# Side-chain replacements in a nanobody against an NTF2 family protein

The target is a bacterial protein of the nuclear transport factor 2 (NTF2) family, or possibly one domain of it. The site spans several strands, their neighbouring loops and part of a helix. The binder is a nanobody with three variable loops, CDR1, CDR2 and CDR3.

Target sequence: MEADDLAAVTALVHSYAELLDGGDLDGVTQLFARAVWRSGGHELRTQEQVRRSYAGVVLYDGVPRTKHVITNVTVEVATDRATAAARSYFTVLQALPDLPLQPIIAGRYHDRFARDAGGWYFSEREIIVDLTGDLSRHYPAGAG

Starting binder: EVQLVESGGGLVQAGGSLRLSCVASGIDIYQHFIAWYRQPPGNERDWVATILVGSINYADSVKGRFTVSRDNAKNTLYLQMNSLEPEDTATYYCWDRFADIWGQGTLVTVSS

Predicted starting complex, target first:
Amino acid sequence: MEADDLAAVTALVHSYAELLDGGDLDGVTQLFARAVWRSGGHELRTQEQVRRSYAGVVLYDGVPRTKHVITNVTVEVATDRATAAARSYFTVLQALPDLPLQPIIAGRYHDRFARDAGGWYFSEREIIVDLTGDLSRHYPAGAG
Amino acid sequence: EVQLVESGGGLVQAGGSLRLSCVASGIDIYQHFIAWYRQPPGNERDWVATILVGSINYADSVKGRFTVSRDNAKNTLYLQMNSLEPEDTATYYCWDRFADIWGQGTLVTVSS
Repeated sequence: MEADDLAAVTALVHSYAELLDGGDLDGVTQLFARAVWRSGGHELRTQEQVRRSYAGVVLYDGVPRTKHVITNVTVEVATDRATAAARSYFTVLQALPDLPLQPIIAGRYHDRFARDAGGWYFSEREIIVDLTGDLSRHYPAGAG
Repeated sequence: EVQLVESGGGLVQAGGSLRLSCVASGIDIYQHFIAWYRQPPGNERDWVATILVGSINYADSVKGRFTVSRDNAKNTLYLQMNSLEPEDTATYYCWDRFADIWGQGTLVTVSS
């Protein structure tokens, strides 16, 4: 029971990286359909707001050509087993034909989860950006 | 409530310089993807520059002439514009991508 909860919550933490690196931006939006996204004191509360935040991700033949590497994962399940929290580091690597493999951004996720009859789901994600490299080939401002 | 307020625009001769400010409230400007855009009279908004934490990028048309900097204590983003040309005449806006909020803009007019 507790081991199953830990595994399920951990899988949600990792599934973000797989969806985004696979170019499944609709899947990312769906993963956070019941969640609040927070960064720097501001919150995104609707699925449409989250979708818009990913609209600027550059896709190369349908994928961003990144690897989100999730590490330092800790998970705590509440004693009533109705909520959970996770903390993790992220490092995003990118490579292109004219760009050698390099880290482009690193930071932390502070995540919260809830459970219903259908299982565990994200209820909150806070993104904390700690380190940056060259994001221009992944998340440019572009034409707007 | 998130607000972005631009200032520092005005009339300047070609070859001159101006420094624009974008003061943010309701967010930590260091943590957000912030961009400068400009809208020339009668034209679409054009991207100028972006900043997120330590990552800064510029449009080709302004590279080497414009510099973005930030004062985290004042929650303020700056755009230093040097070697101004008449083509730089525009209303300049800052944009917070995460919040999807624009400032009201500040007008820069470069006279030949």

Numbering runs sequentially along each chain, without an antibody scheme. All structures and binding outcomes here are predictions, and none has been measured.

Initially, CDR1 lies near the target's Ser39 to His42, CDR2 meets its Thr132, and CDR3 reaches its Leu44, Arg52 and Tyr139. Each mutant of the binder is made from, and compared with, the reference, meaning the best design so far.

## Valine 53 to methionine

With methionine at this CDR2 position, the binder is predicted to bind far less tightly. Val53 rests against the target's Val129 and Thr132, whereas the mutant has no reliable pose. The longer side chain may not fit there, and valine stays.

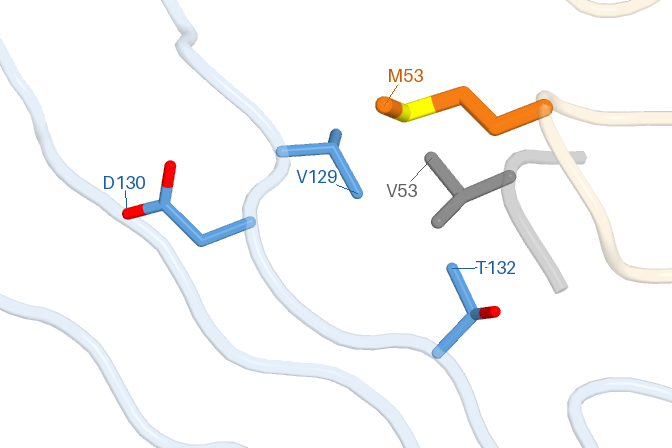
Valine 53 to methionine near target Val129, Asp130 and Thr132, with the old side chain gray, the new one orange and target residues blue. These views use one predicted model apiece and draw its polar contacts as dashes; the text follows the consensus of the predictions, so the two can differ.

## Glycine 54 to serine, arginine 97 to tryptophan

This mutant is a stronger predicted binder and becomes the reference. In CDR2, Ser54 keeps glycine's backbone hydrogen bond to target Thr132 and adds one through its hydroxyl. In CDR3, Arg97 touched target Tyr139 and bonded to the Pro140 backbone. Trp97 instead lays its broad ring against target Gly56, Tyr139 and Pro140, while its backbone bonds to Arg52. Either replacement could supply the gain.

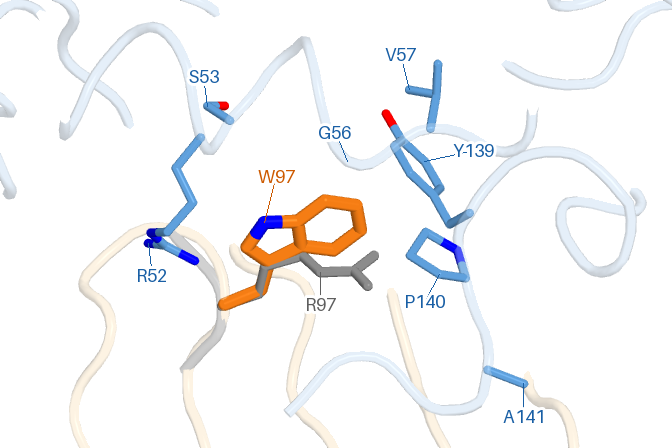
Arginine 97 to tryptophan, with target Arg52, Gly56, Tyr139 and Pro140.

## Isoleucine 27 to leucine, tryptophan 97 to phenylalanine

This pair greatly weakens the modelled interaction and is dropped. In CDR1, Ile27 sits against target His42, which leucine only grazes. Phe97 retains target Gly56 and Tyr139 and gains Ser53, but loses Pro140 and the bond to Arg52. The smaller ring may fill this space less well, although its effect is not isolated.

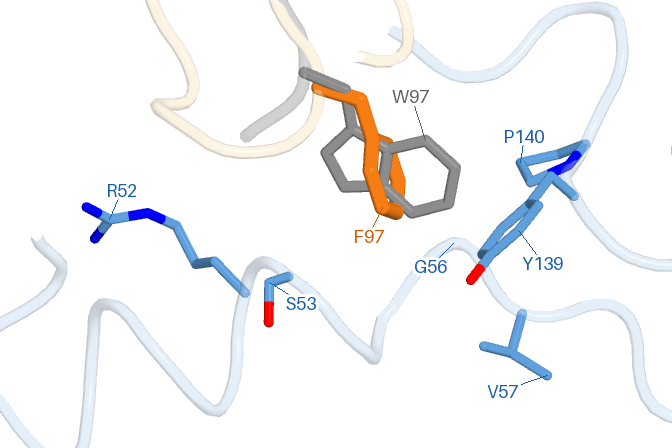
Tryptophan 97 to phenylalanine, with target Arg52, Ser53, Gly56, Tyr139 and Pro140.

## Leucine 52 to alanine

The expected effect on affinity is strongly detrimental, so leucine stays. This CDR2 residue touches target Thr132 and Leu135, while alanine reaches only Thr132. Farther away, the binder's Trp97 loses target Arg52 and Gly56. Leucine's bulk may therefore help seat the whole binder.

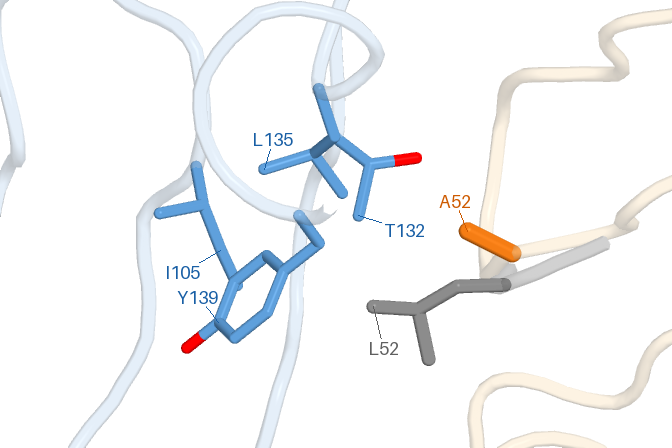
Leucine 52 to alanine, with target Ile105, Thr132, Leu135 and Tyr139.

## Serine 55 to tyrosine

With tyrosine here in CDR2, the binder is predicted to bind more tightly, and this mutant becomes the reference. The backbone bond to target Thr132 survives, while serine's bond to the Gly133 backbone gives way to one with the Ser136 backbone. The ring also lies along target Thr132, Asp134, Leu135 and Ser136. This wider coverage probably outweighs small packing losses at the binder's Leu52 and Trp97.

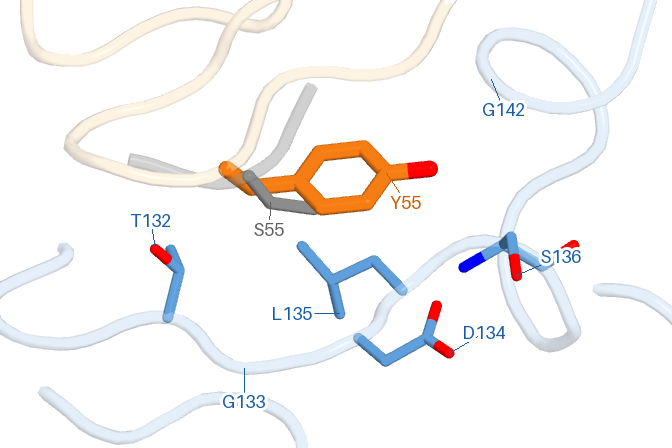
Serine 55 to tyrosine, beside the target segment from Thr132 to Ser136.

## Glutamine 31 to isoleucine, aspartate 100 to tryptophan

This mutant is a far weaker predicted binder, with no dependable pose, and is discarded. In the reference, Gln31 of CDR1 hydrogen-bonds to the target's Val129 backbone, and Asp100 of CDR3 forms a salt bridge with target Arg52. Neither hydrophobic replacement can reproduce the original bond, so either could be responsible.

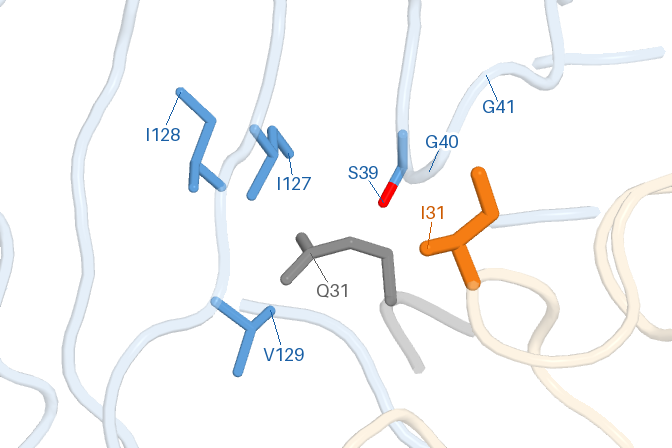
Glutamine 31 to isoleucine, with target Gly40, Ile128 and Val129.

## Serine 54 to aspartate, phenylalanine 98 to leucine

These replacements leave the modelled interaction about as strong, and the reference stands. Asp54 keeps only the backbone bond to target Thr132. In CDR3, Leu98 retains phenylalanine's contacts with target Trp37, His42 and Leu44 but loses Arg38 and Ser39. This patch seems to accept a nonaromatic hydrophobic residue.

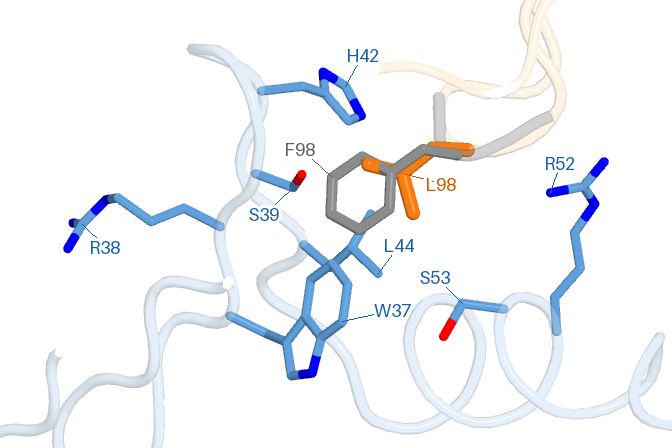
Phenylalanine 98 to leucine, with target Trp37, Arg38, Ser39, His42 and Leu44.

## Glutamine 31 to alanine, serine 54 to threonine

The expected effect on affinity is a large loss, and neither replacement is kept. Ala31 is too short to reach target Ile128 or bond to the Val129 backbone. Thr54 keeps the side-chain bond to target Thr132 but loses the backbone one. Either loss could account for the result.

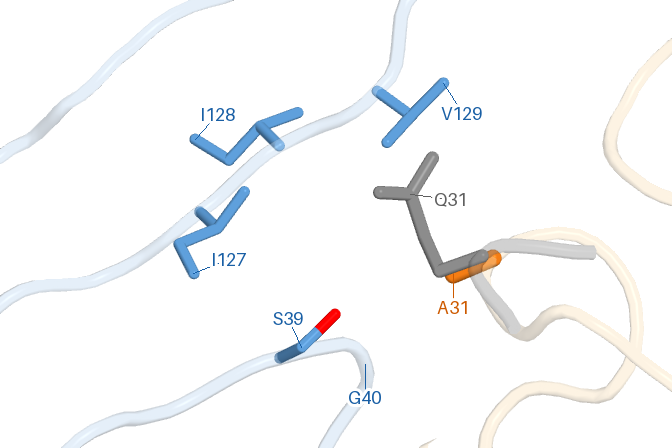
Glutamine 31 to alanine, with target Ser39, Gly40, Ile128 and Val129.

## Leucine 52 to proline, serine 54 to tryptophan

With these CDR2 replacements, the binder is predicted to bind far less tightly, and the reference is retained. Both original residues meet target Thr132, but the mutant cannot be placed with confidence. Proline may distort the loop, or tryptophan may crowd a position that serine fits.

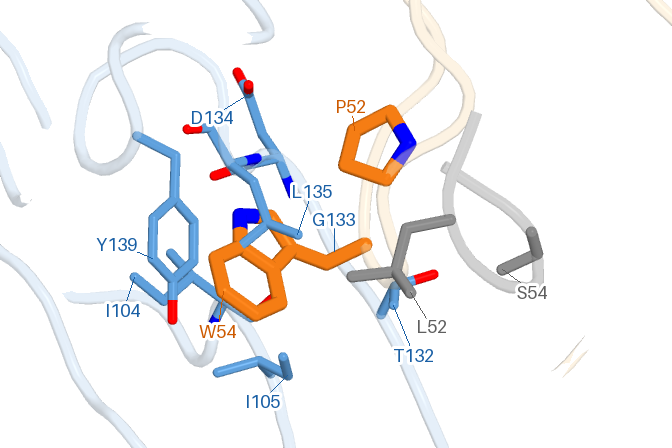
Leucine 52 to proline and serine 54 to tryptophan, laid onto the reference's pose near target Ile105, Thr132 and Leu135.

## Isoleucine 27 to valine, asparagine 57 to serine

This mutant is predicted to be about as effective a binder as the reference, which stays. Val27 only brushes target His42, and Ser57 in CDR2 loses asparagine's hydrogen bond to the target's Gly142 backbone. Both contacts appear dispensable, which casts suspicion on Phe97 in the earlier pairing with Leu27.

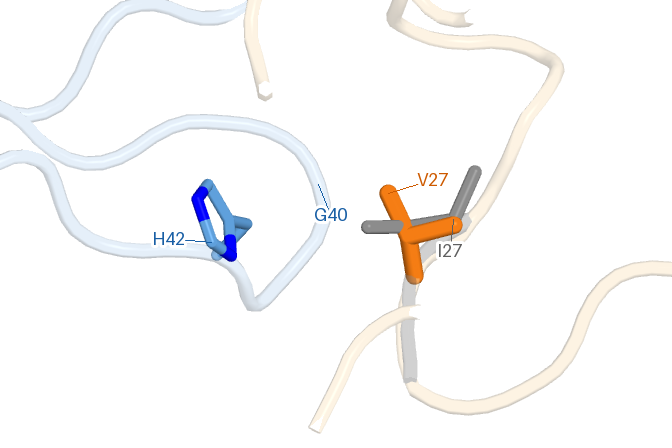
Isoleucine 27 to valine, with target Gly40 and His42.

## Aspartate 28 to asparagine

This CDR1 replacement leaves the modelled interaction essentially unchanged and is not adopted. Both residues touch target Gly40 and bond to it backbone to backbone. Such a bond needs no side-chain charge, which probably explains the tolerance.

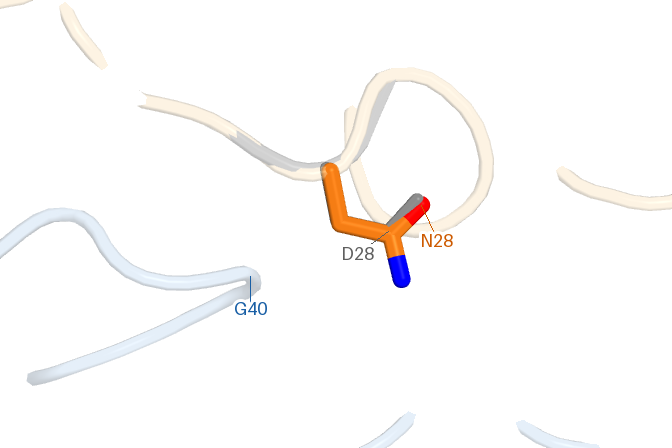
Aspartate 28 to asparagine, beside target Gly40.

## Isoleucine 27 to proline, valine 53 to isoleucine

The expected effect on affinity is detrimental, so the reference stands. Pro27 keeps target His42 and adds Gly41. Ile53 meets target Val129 and Thr132 as valine does, although the binder's Leu52 loses Val129. These small changes do not clearly explain the decline.

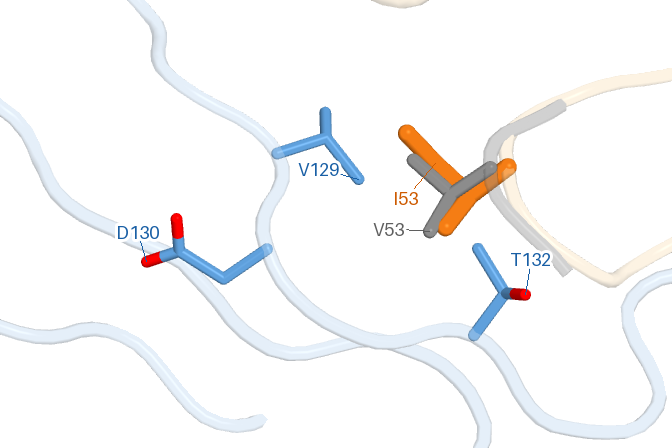
Valine 53 to isoleucine, with target Val129, Asp130 and Thr132.

## Alanine 99 to valine

With valine at this CDR3 position, the binder is predicted to bind less tightly, and alanine stays. Both residues touch target His42, but the binder's neighbouring Phe98 now loses target Trp37, Arg38 and His42. The branched side chain seems to push its neighbour out of place.

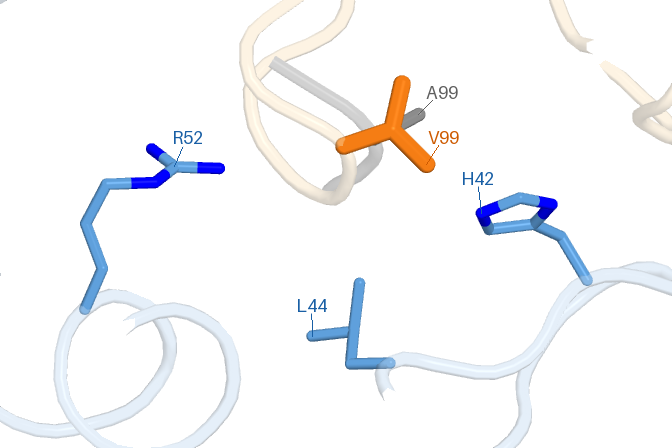
Alanine 99 to valine, with target His42, Leu44 and Arg52.

## Histidine 32 to isoleucine, phenylalanine 98 to isoleucine

This mutant is a roughly equal predicted binder and is not carried forward. In CDR1, Ile32 trades histidine's bond to the target's Ser39 backbone for packing against Gly40 and His42. Ile98 keeps target His42 and Leu44, gains Ser53 and loses Trp37 through Ser39. New hydrogen bonds, from binder Asp96 to target His42 and binder Trp97 to target Tyr139, may compensate.

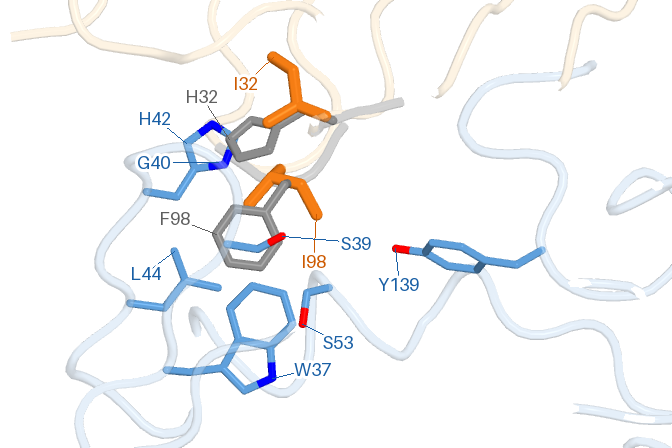
Histidine 32 to isoleucine and phenylalanine 98 to isoleucine, with target Trp37, Ser39, Gly40, His42 and Leu44.

## Aspartate 28 to glycine, aspartate 100 to valine

This pair sharply weakens the modelled interaction and is rejected. Gly28 keeps the backbone bond to target Gly40 but loses the packing. Val100 touches target Arg52 without a salt bridge, and the binder's Trp97 loses its bond to that arginine. Leaving this charged group without these partners may be costly, though glycine could also loosen CDR1.

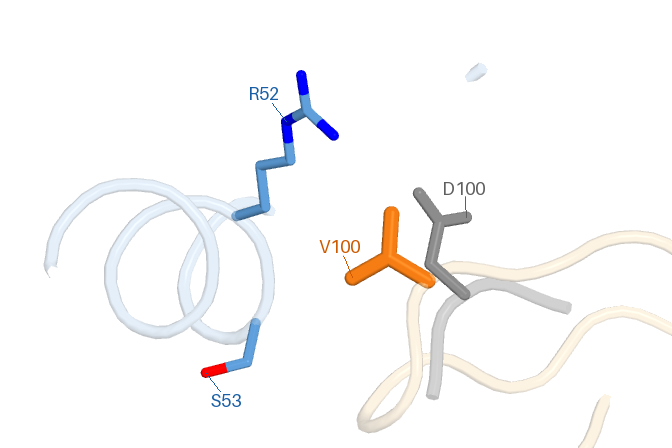
Aspartate 100 to valine, with target Arg52 and Ser53.

## Histidine 32 to leucine

The expected effect on affinity is strongly detrimental, and histidine stays. Leu32 exchanges target Ser39 for His42, much as isoleucine did in a tolerated mutant. Here, however, the binder's Asp28 also loses target Gly40, including the backbone bond, and its Gln31 loses packing against target Val129. A wider displacement of CDR1 is the likelier cause.

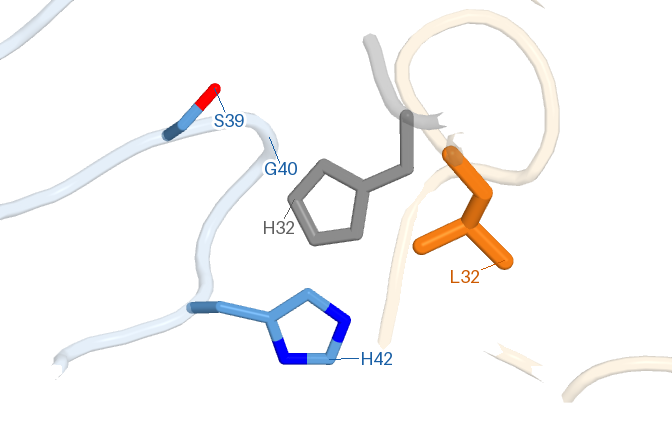
Histidine 32 to leucine, with target Ser39, Gly40 and His42.

## Leucine 52 to glycine, tyrosine 55 to tryptophan

With these replacements, the binder is predicted to bind far less tightly, and the reference is unchanged. No trustworthy pose emerges. Glycine removes the side chain that meets target Val129 and Thr132, and tryptophan lacks tyrosine's hydroxyl for bonding to the target's Ser136 backbone. The alanine mutant suggests that shrinking Leu52 could suffice.

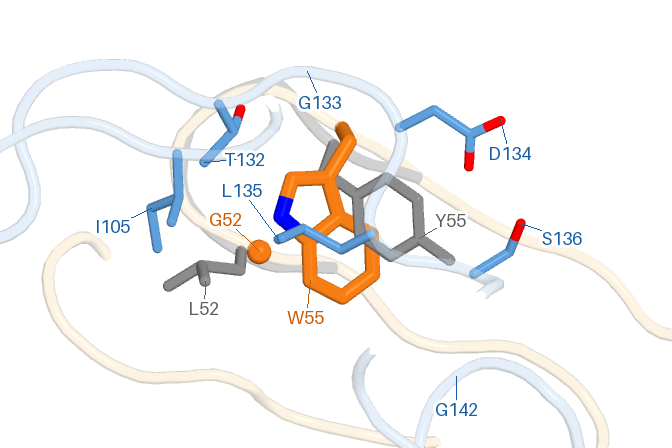
Leucine 52 to glycine and tyrosine 55 to tryptophan, laid onto the reference's pose near target Thr132 to Ser136.

## Phenylalanine 33 to leucine, aspartate 100 to asparagine

This mutant is a stronger predicted binder and becomes the reference. In CDR1, Leu33 keeps phenylalanine's contact with target Tyr139 but gives up Leu135. Asn100 exchanges the salt bridge to target Arg52 for a hydrogen bond, so a negative charge appears unnecessary. The binder's Leu52 also gains a backbone bond to target Thr132. Neither replacement can be credited alone.

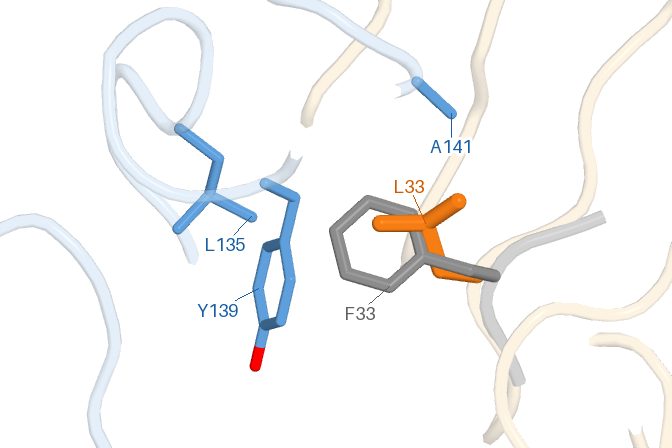
Phenylalanine 33 to leucine, with target Leu135, Tyr139 and Ala141.

## The best design

The best design carries Leu33, Ser54, Tyr55, Trp97 and Asn100. It is predicted to bind far better than the starting nanobody, with a confidently modelled interface.

Final binder: EVQLVESGGGLVQAGGSLRLSCVASGIDIYQHLIAWYRQPPGNERDWVATILVSYINYADSVKGRFTVSRDNAKNTLYLQMNSLEPEDTATYYCWDWFANIWGQGTLVTVSS

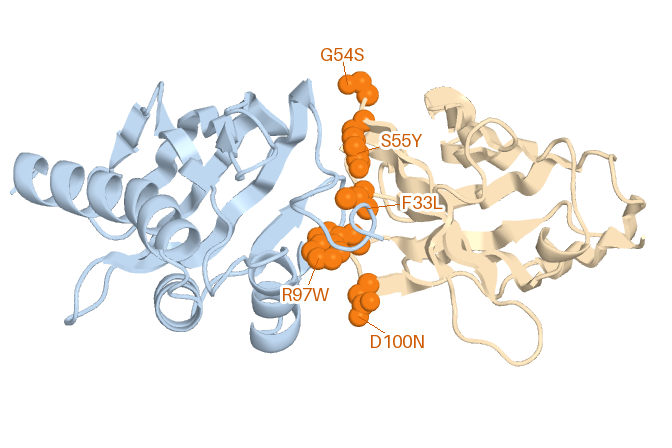
The final complex, with the target pale blue, the binder pale orange and side chains that differ from the start as orange spheres.

## What the target asks of a binder

Around the target's Thr132 loop, the predictions favor a CDR2 with bulky leucine at 52, compact valine at 53, serine at 54 and tyrosine at 55. Tyr55 is the only gain shown by a replacement made alone. Shrinking position 52 or putting methionine at 53 is best avoided.

In CDR3, they favor tryptophan at 97 against target Tyr139 and Pro140, a hydrophobic residue at 98 against target His42 and Leu44, and a small one at 99. Position 100 does best as a polar partner for target Arg52, charged or not. Hydrophobic residues there fare badly, although only in paired replacements.

In CDR1, they favor Gln31 reaching the target's Val129 backbone, again on paired evidence, and a loop that keeps its backbone bond to target Gly40. Histidine suits position 32, where leucine should be avoided, while leucine suits position 33 in combination with Asn100.